Designing a minibinder against a flavodoxin-like protein

The target is a flavodoxin-like domain-containing protein from Methanomassiliicoccales.

Target sequence: MRTLVAYLSSSGNTRKVAEAIHAALPDSSLMAMTDVGPLDAYDLIFAGFPVIAEGAPRKARRFLGRARGRKVALFLTHGMPAGMDEFDAVVPNCRRAAAGCELLGEFECQGSMVPWMPRLLRLYPRGRVRRWARMTGEAHGAGHPSEGDLERARAFAAEVRGRLTVP

Starting binder: MSAKEFAEDVAEKAKKIMDEYGVDPKEAERYESIFRLVYKEFRKIAKDSSAEAFFDILLLLLPNLFSQDDIEELDKEEIVEFLEKRLKK

Here is the predicted structure of the unmutated complex.
């Protein structure tokens, strides 16, 4: 099973998740999306990117367009704590970006924010912003992706690959 | 407060906070230009130019824009596409 772990963004949250997935699948290739050549070399593609504007960024959408008809699993990072209404659209939007692929599943987790952002958000006293700021406070933002998130990513990778190993 | 006054307030406060955190000047300039770009494109599309309307847009963009991933993935085209989708009928 020739497996690719392709990620967008050269440093930060998404790279950490990509590395965890790759570590769980040591026979896989780990590449930045911009470095990936022809996709016919692979049987399974893990495609990961940060969420931008409630969905897949343009570079990720172009990559997923190249992966039409191929087996793809998504891994997503975002800055939103669980339970925010604004997150409800994120996974559906990302699934739509992969509509041309044989989508095997998606993993998501919160990533770290730049450390000054929660400070800025607390200056604007709206209930939704206050709740968001409390949930993403310095400790919460600094701790993501957590070791538990990375364990979940490794389990996700093994589970997706396990579905393709037919008895 | 108008959307313009609010946008200027956010940019000013963000600059001061980034200075306090020792953010590299080039990086800080990048974030500041993003704030200005969001406002500039917002006012071209939005029929409601209140601070409230602009703030709602910022709430959807800021947490996603400023994660600890490469900020270079964010550009004008991403911002314009989002605003058109969100603010047009």
């Amino acid at each position: 099973m020739r497996t690719l772990v392709a990620y967008l963004s050269s440093s930060g949250n998404t790279r950490k998740v990509a590395e965890a997935i790759h570590a769980a699948l040591p026979d896989s290739s780990l590449m930045a999306m911009t470095d990936v050549g022809p996709l016919d070399a692979y049987d399974l593609i893990f495609a990961g990117f940060p969420v931008i504007a409630e969905g897949a960024p343009r570079k990720a959408r172009r990559f997923l367009g190249r992966a039409r008809g191929r087996k793809v699993a998504l891994f997503l990072t975002h800055g939103m704590p669980a339970g925010m209404d604004e997150f409800d659209a994120v996974v559906p939007n990302c699934r739509r970006a992969a509509a041309g692929c044989e989508l095997l599943g998606e993993f998501e987790c919160q990533g770290s924010m730049v450390p000054w952002m929660p400070r800025l958000l607390r200056l604007y006293p709206r209930g939704r912003v206050r709740r968001w700021a409390r949930m993403t406070g310095e400790a919460h933002g600094a701790g993501h992706p957590s070791e538990g998130d990375l364990e979940r990513a490794r389990a996700f990778a093994a589970e997706v690959r396990g579905r393709l190993t037919v008895p | 407060m108008s959307a313009k006054e609010f946008a200027e307030d956010v940019a000013e406060k963000a600059k001061k906070i980034m200075d306090e955190y020792g953010v590299d000047p080039k990086e800080a300039e990048r974030y500041e230009s993003i704030f200005r770009l969001v406002y500039k494109e917002f006012r071209k599309i939005a029929k409601d130019s209140s601070a409230e309307a602009f703030f709602d847009i910022l709430l959807l963009l800021l947490p996603n824009l400023f994660s600890q991933d490469d900020i270079e993935e964010l550009d004008k085209e991403e911002i314009v596409e989002f605003l058109e989708k969100r603010l047009k009928k």

All structures and binding outcomes here are computed predictions, and none has been measured.

1. Following the binder mutations L65T, D69S and E81T, the predicted complex is about as stable as before. Thr65 gains packing against target Ile52, but Ser69 trades aspartate's network around target Asn13 and Thr14 for a hydrogen bond to target Ser9, and Thr81 loses a salt bridge to target Arg61. Gains and losses may cancel. The starting design stays.

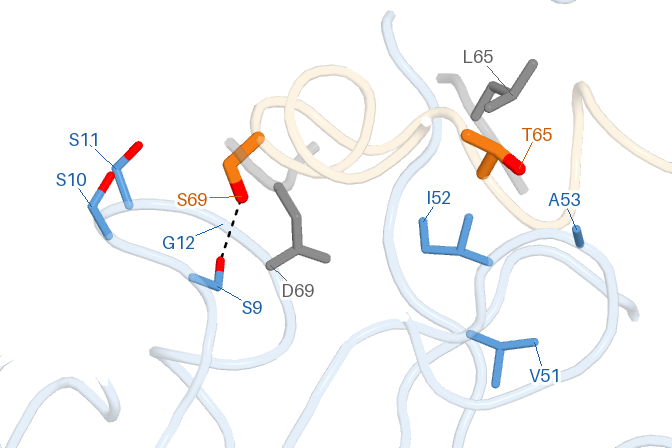
D69S and L65T near target Ser9 and Ile52, with old side chains gray, new ones orange and target residues blue. Only one of the repeated predictions is pictured each time, with dashes for its possible hydrogen bonds; a bond that most other predictions lack is treated as absent in the text.

2. Against the starting design, the E72D variant roughly ties on predicted affinity. Glu72, in a binder loop, has no steady contact, while the shorter aspartate hydrogen-bonds to target Ser10. An exposed bond may add little because water offers similar partners. The mutation is dropped.

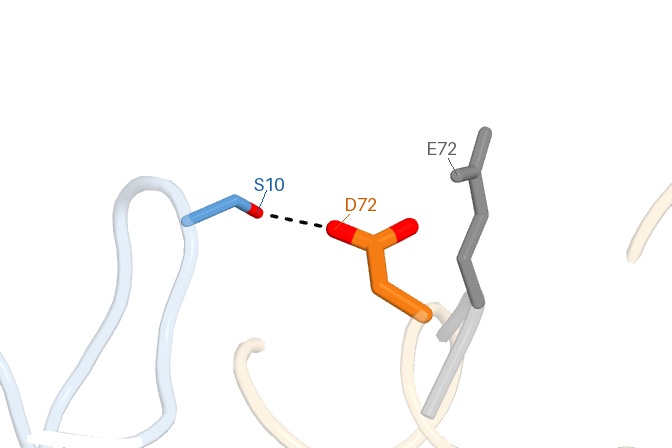
E72D beside target Ser10.

3. What I17L, P63M and D69G do to predicted binding is strengthen it. Leu17, in the binder's first helix, keeps target Arg119 and Leu120 but leaves Trp116. In the third helix, the long, flexible Met63 reaches target Met84 as well as proline's partner, Trp132. Gly69 gives up aspartate's hydrogen bonds and only grazes the target. No mutation can be credited alone, and all three enter the best design so far.

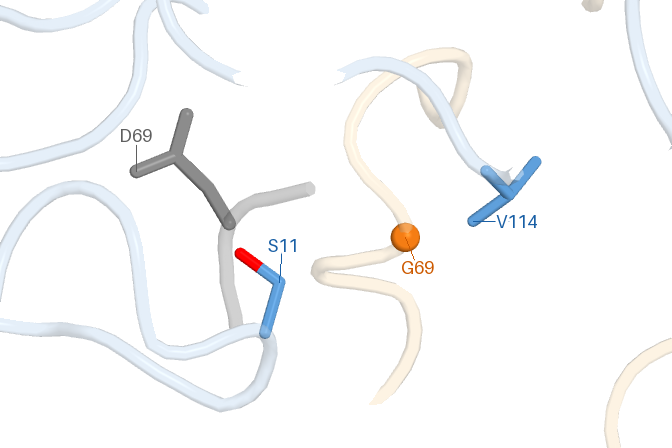
D69G near target Ser11 and Val114, with the old binder laid onto the new pose.

4. Following K13Q and E73R, the modelled complex is about equally stable. Gln13 rests on target Leu123, as lysine does. The loop residue Arg73 keeps target Leu8 and adds Pro50, but loses glutamate's salt bridge to target Lys59, so packing may compensate for charge pairing. Neither mutation is kept.

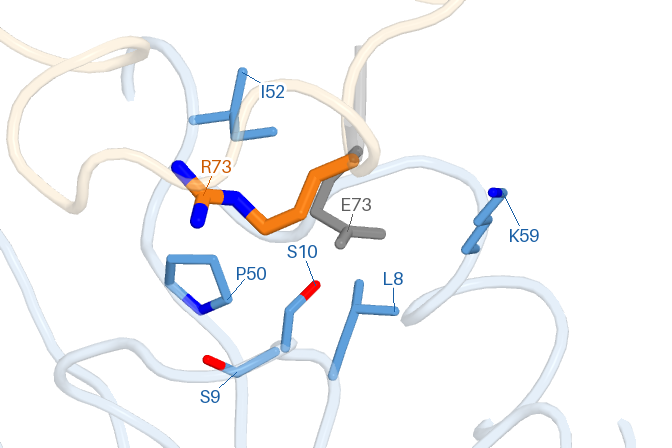
E73R among target Leu8, Pro50 and Lys59.

5. Against the best design so far, the variant with K13E and L59M is about level on predicted affinity. Glu13 still lies on target Leu123, suggesting that this contact depends little on charge. Met59, in the third helix, adds target Tyr124 to leucine's contact with Val129, without evident benefit. Both are set aside.

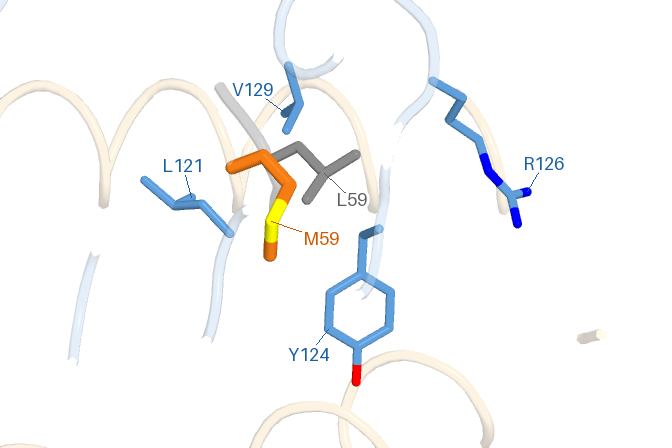
L59M beside target Tyr124 and Val129.

6. The computed effect of K13W and S67W is to weaken binding. Trp13 finds no partner beyond target Leu123. Trp67, in the third helix, preserves serine's backbone hydrogen bond to target Val114 and its contact with Met113, and adds Gly79 and Thr136. The contacts do not explain the loss, though the bulky rings may fit poorly. The pair is discarded.

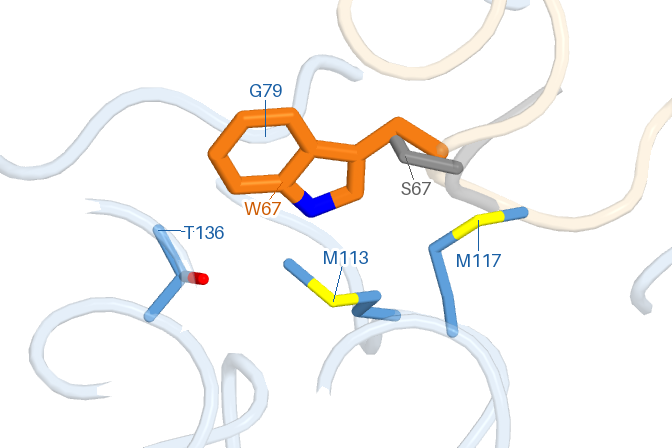
S67W among target Gly79, Met113 and Thr136.

7. Following F55R, N64D and E72D, predicted stability is essentially unchanged. Arg55 replaces phenylalanine's packing on target Tyr124 and Arg126 with a like charge near Arg126. Asp64 loses a backbone hydrogen bond to target Ala53, and Asp72 loosens contact with target Ser10 and Lys59. A new salt bridge from binder Asp56 to target Arg126 may offset these losses. None is retained.

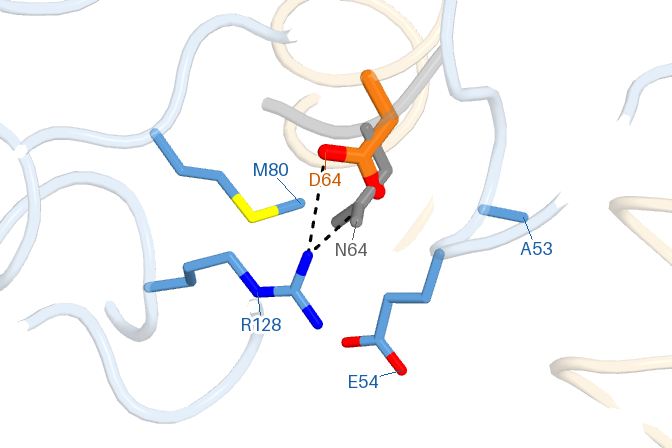
N64D near target Ala53 and Glu54.

8. Compared with the best design so far, the L60E variant wins on predicted affinity. Leu60, in the third helix, merely packs against target Arg128. Glutamate keeps that packing and adds a salt bridge, which plausibly explains the gain, although binder Asp56 also pairs with target Arg126. L60E is carried forward.

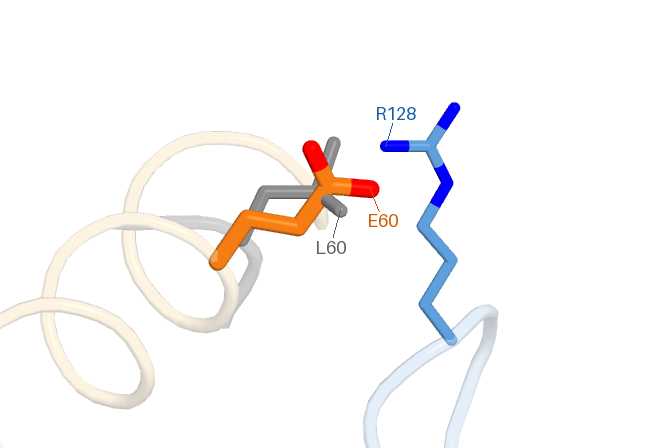
L60E beside target Arg128.

9. What L65V and E73V do to binding, in the model, is strengthen it. Leu65, in the third helix, only brushes the target, whereas valine packs on target Ile52. Val73 gives up glutamate's hydrogen bond to target Ser9 and settles against Leu8, Ile52 and Pro57. Compact nonpolar side chains appear to suit this hydrophobic patch, though their separate contributions are unknown. Both join the best design so far.

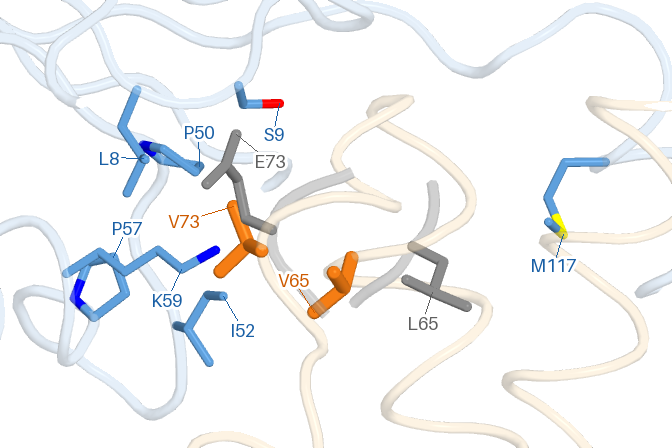
E73V and L65V around target Leu8, Ile52 and Pro57.

10. Following V10F, K13E and D48K, the predicted complex is less stable. Phe10, in the first helix, adds packing on target Leu120 but loses valine's backbone hydrogen bond to target Tyr124. Glu13 stays on target Leu123, and position 48 has no steady contact either way. Since K13E was tolerated in round 5, suspicion falls on Phe10. All three are dropped.

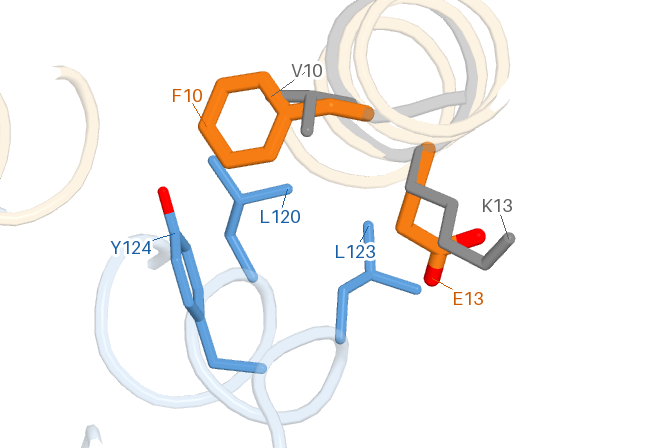
V10F and K13E near target Leu120, Leu123 and Tyr124.

11. Against the best design so far, the variant with D9E, L59V and D75E loses on predicted affinity. Glu9 keeps a hydrogen bond to target Tyr124, but the backbone bonds from binder positions 9 and 10 disappear. Leu59 by now touches target Tyr124, Arg126 and Val129, while the shorter valine reaches only Val129. Glu75 switches its loop salt bridge from target Lys59 to Arg58 and Arg62. The weaker grip around Tyr124 is a plausible cause, and none is kept.

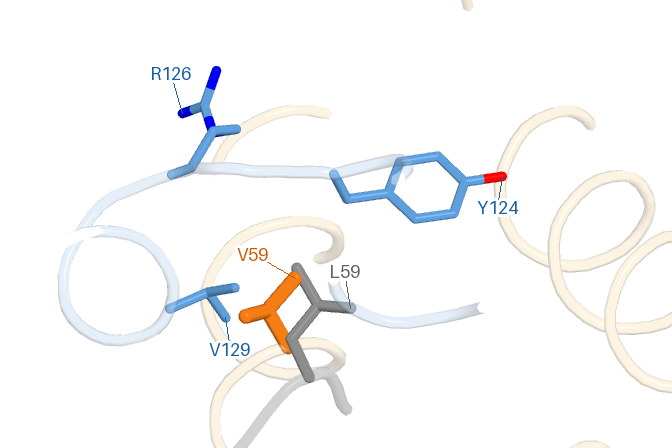
L59V near target Tyr124, Arg126 and Val129.

12. Together, K13I, S67V and D70S are expected to weaken binding. Ile13 adds target Leu120, but binder Asp9 and Val10 lose their hydrogen bonds to target Tyr124. Val67 loses serine's backbone bond to target Val114 and its packing on Met113 and Met117. Ser70 forfeits aspartate's hydrogen bond to target Ser9. Any of these losses could matter, and the variant is discarded.

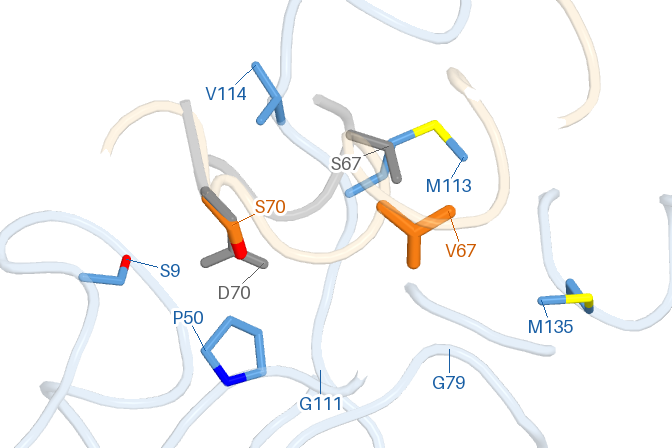
S67V and D70S near target Ser9, Met113 and Val114.

13. Following L62A, the modelled complex is less stable. Leu62, in the third helix, packs against Met117, Leu120 and Leu121 on a target helix, while alanine reaches only Met117. This single mutation suggests that covering the patch takes a sizeable hydrophobic side chain. Leucine stays.

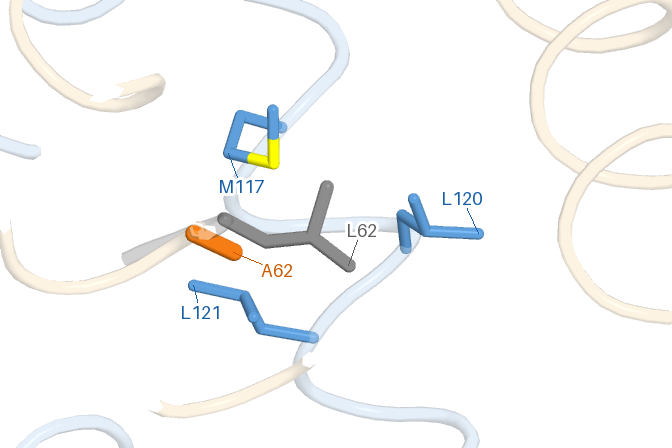
L62A facing target Met117, Leu120 and Leu121.

14. Relative to the best design so far, the variant with E60I and D75E has lower predicted affinity. Ile60 packs on target Arg128 without the salt bridge, in effect undoing round 8. Glu75 again pairs with target Arg58 and Arg62, and, as in round 11, binder Asp70 and Lys85 lose hydrogen bonds to target Ser9 and Ala53. Either mutation may contribute, and neither is kept.

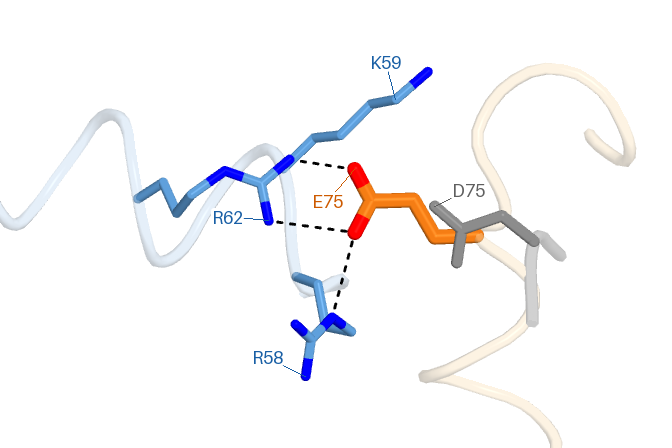
D75E among target Arg58, Lys59 and Arg62.

15. What V23I and E81S do to predicted binding is weaken it. The loop residue Ile23 packs on target Trp116, which valine only skims. Ser81, in the fourth helix, loses glutamate's salt bridges to target Arg58 and Arg61, the likelier cause. Removing this charge was tolerated in round 1, but alongside other mutations and when Glu81 paired only with Arg61. Both are dropped.

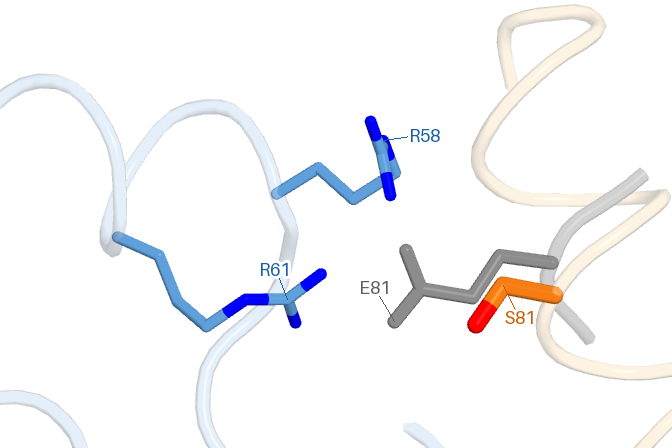
E81S near target Arg58 and Arg61.

16. Following V10F alone, the computed complex is less stable. Phenylalanine again gains target Leu120 and loses the backbone hydrogen bond to Tyr124. Binder Leu59 also leaves target Tyr124, and binder Phe55 and Asp56 leave target Arg126. The larger ring seems to disturb its neighbors, supporting the suspicion from round 10. Valine stays.

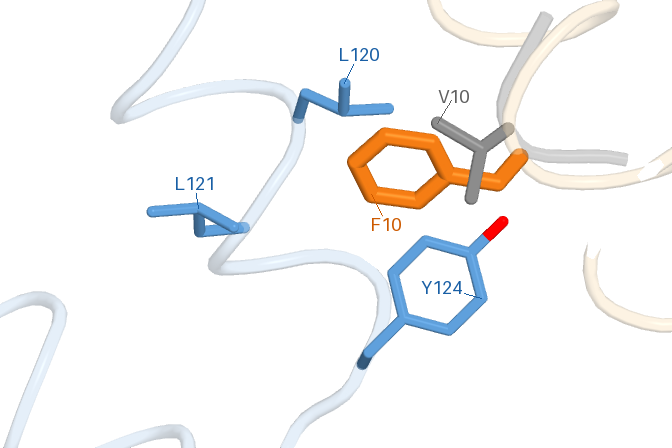
V10F among target Leu120, Leu121 and Tyr124.

The best design overall comes from round 9 and carries I17L, L60E, P63M, L65V, D69G and E73V. It is predicted to bind far better than the starting design, with a confidently modelled interface.

Final binder: MSAKEFAEDVAEKAKKLMDEYGVDPKEAERYESIFRLVYKEFRKIAKDSSAEAFFDILLELLMNVFSQGDIEVLDKEEIVEFLEKRLKK

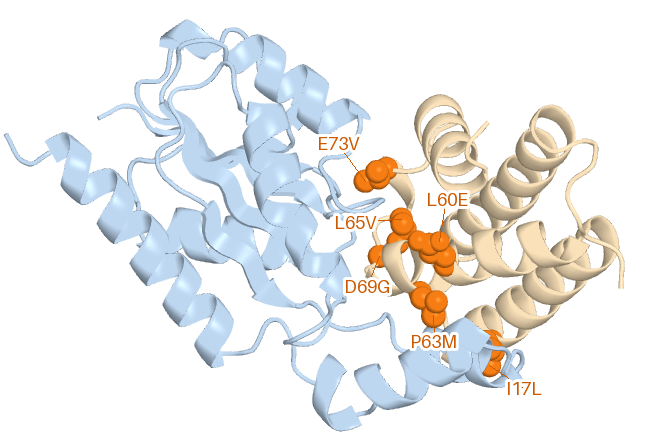
The final complex, with the target pale blue, the binder pale orange and side chains that differ from the start as orange spheres.

The predictions favor well-fitted hydrophobic side chains on two target patches. Binder Leu17, Leu59, Leu62 and Met63 cover the stretch from target Met117 to Trp132, while binder Val65 and Val73 meet the patch around target Ile52. They also favor acids facing the target's arginines, with binder Glu60 at Arg128 and, less certainly, Glu81 at Arg58 and Arg61. Small residues appear best at binder Val10 and Ser67, whose backbones bond to target Tyr124 and Val114, and position 69 can do without a side chain.

The predictions argue against phenylalanine at binder position 10 and alanine at 62. From combined mutations only, they also caution against tryptophan or valine at 67, shortening Leu59, lengthening Asp75, and removing the acids at 60, 70 or 81. Extra contacts alone do not ensure better predicted binding, especially when they displace existing ones.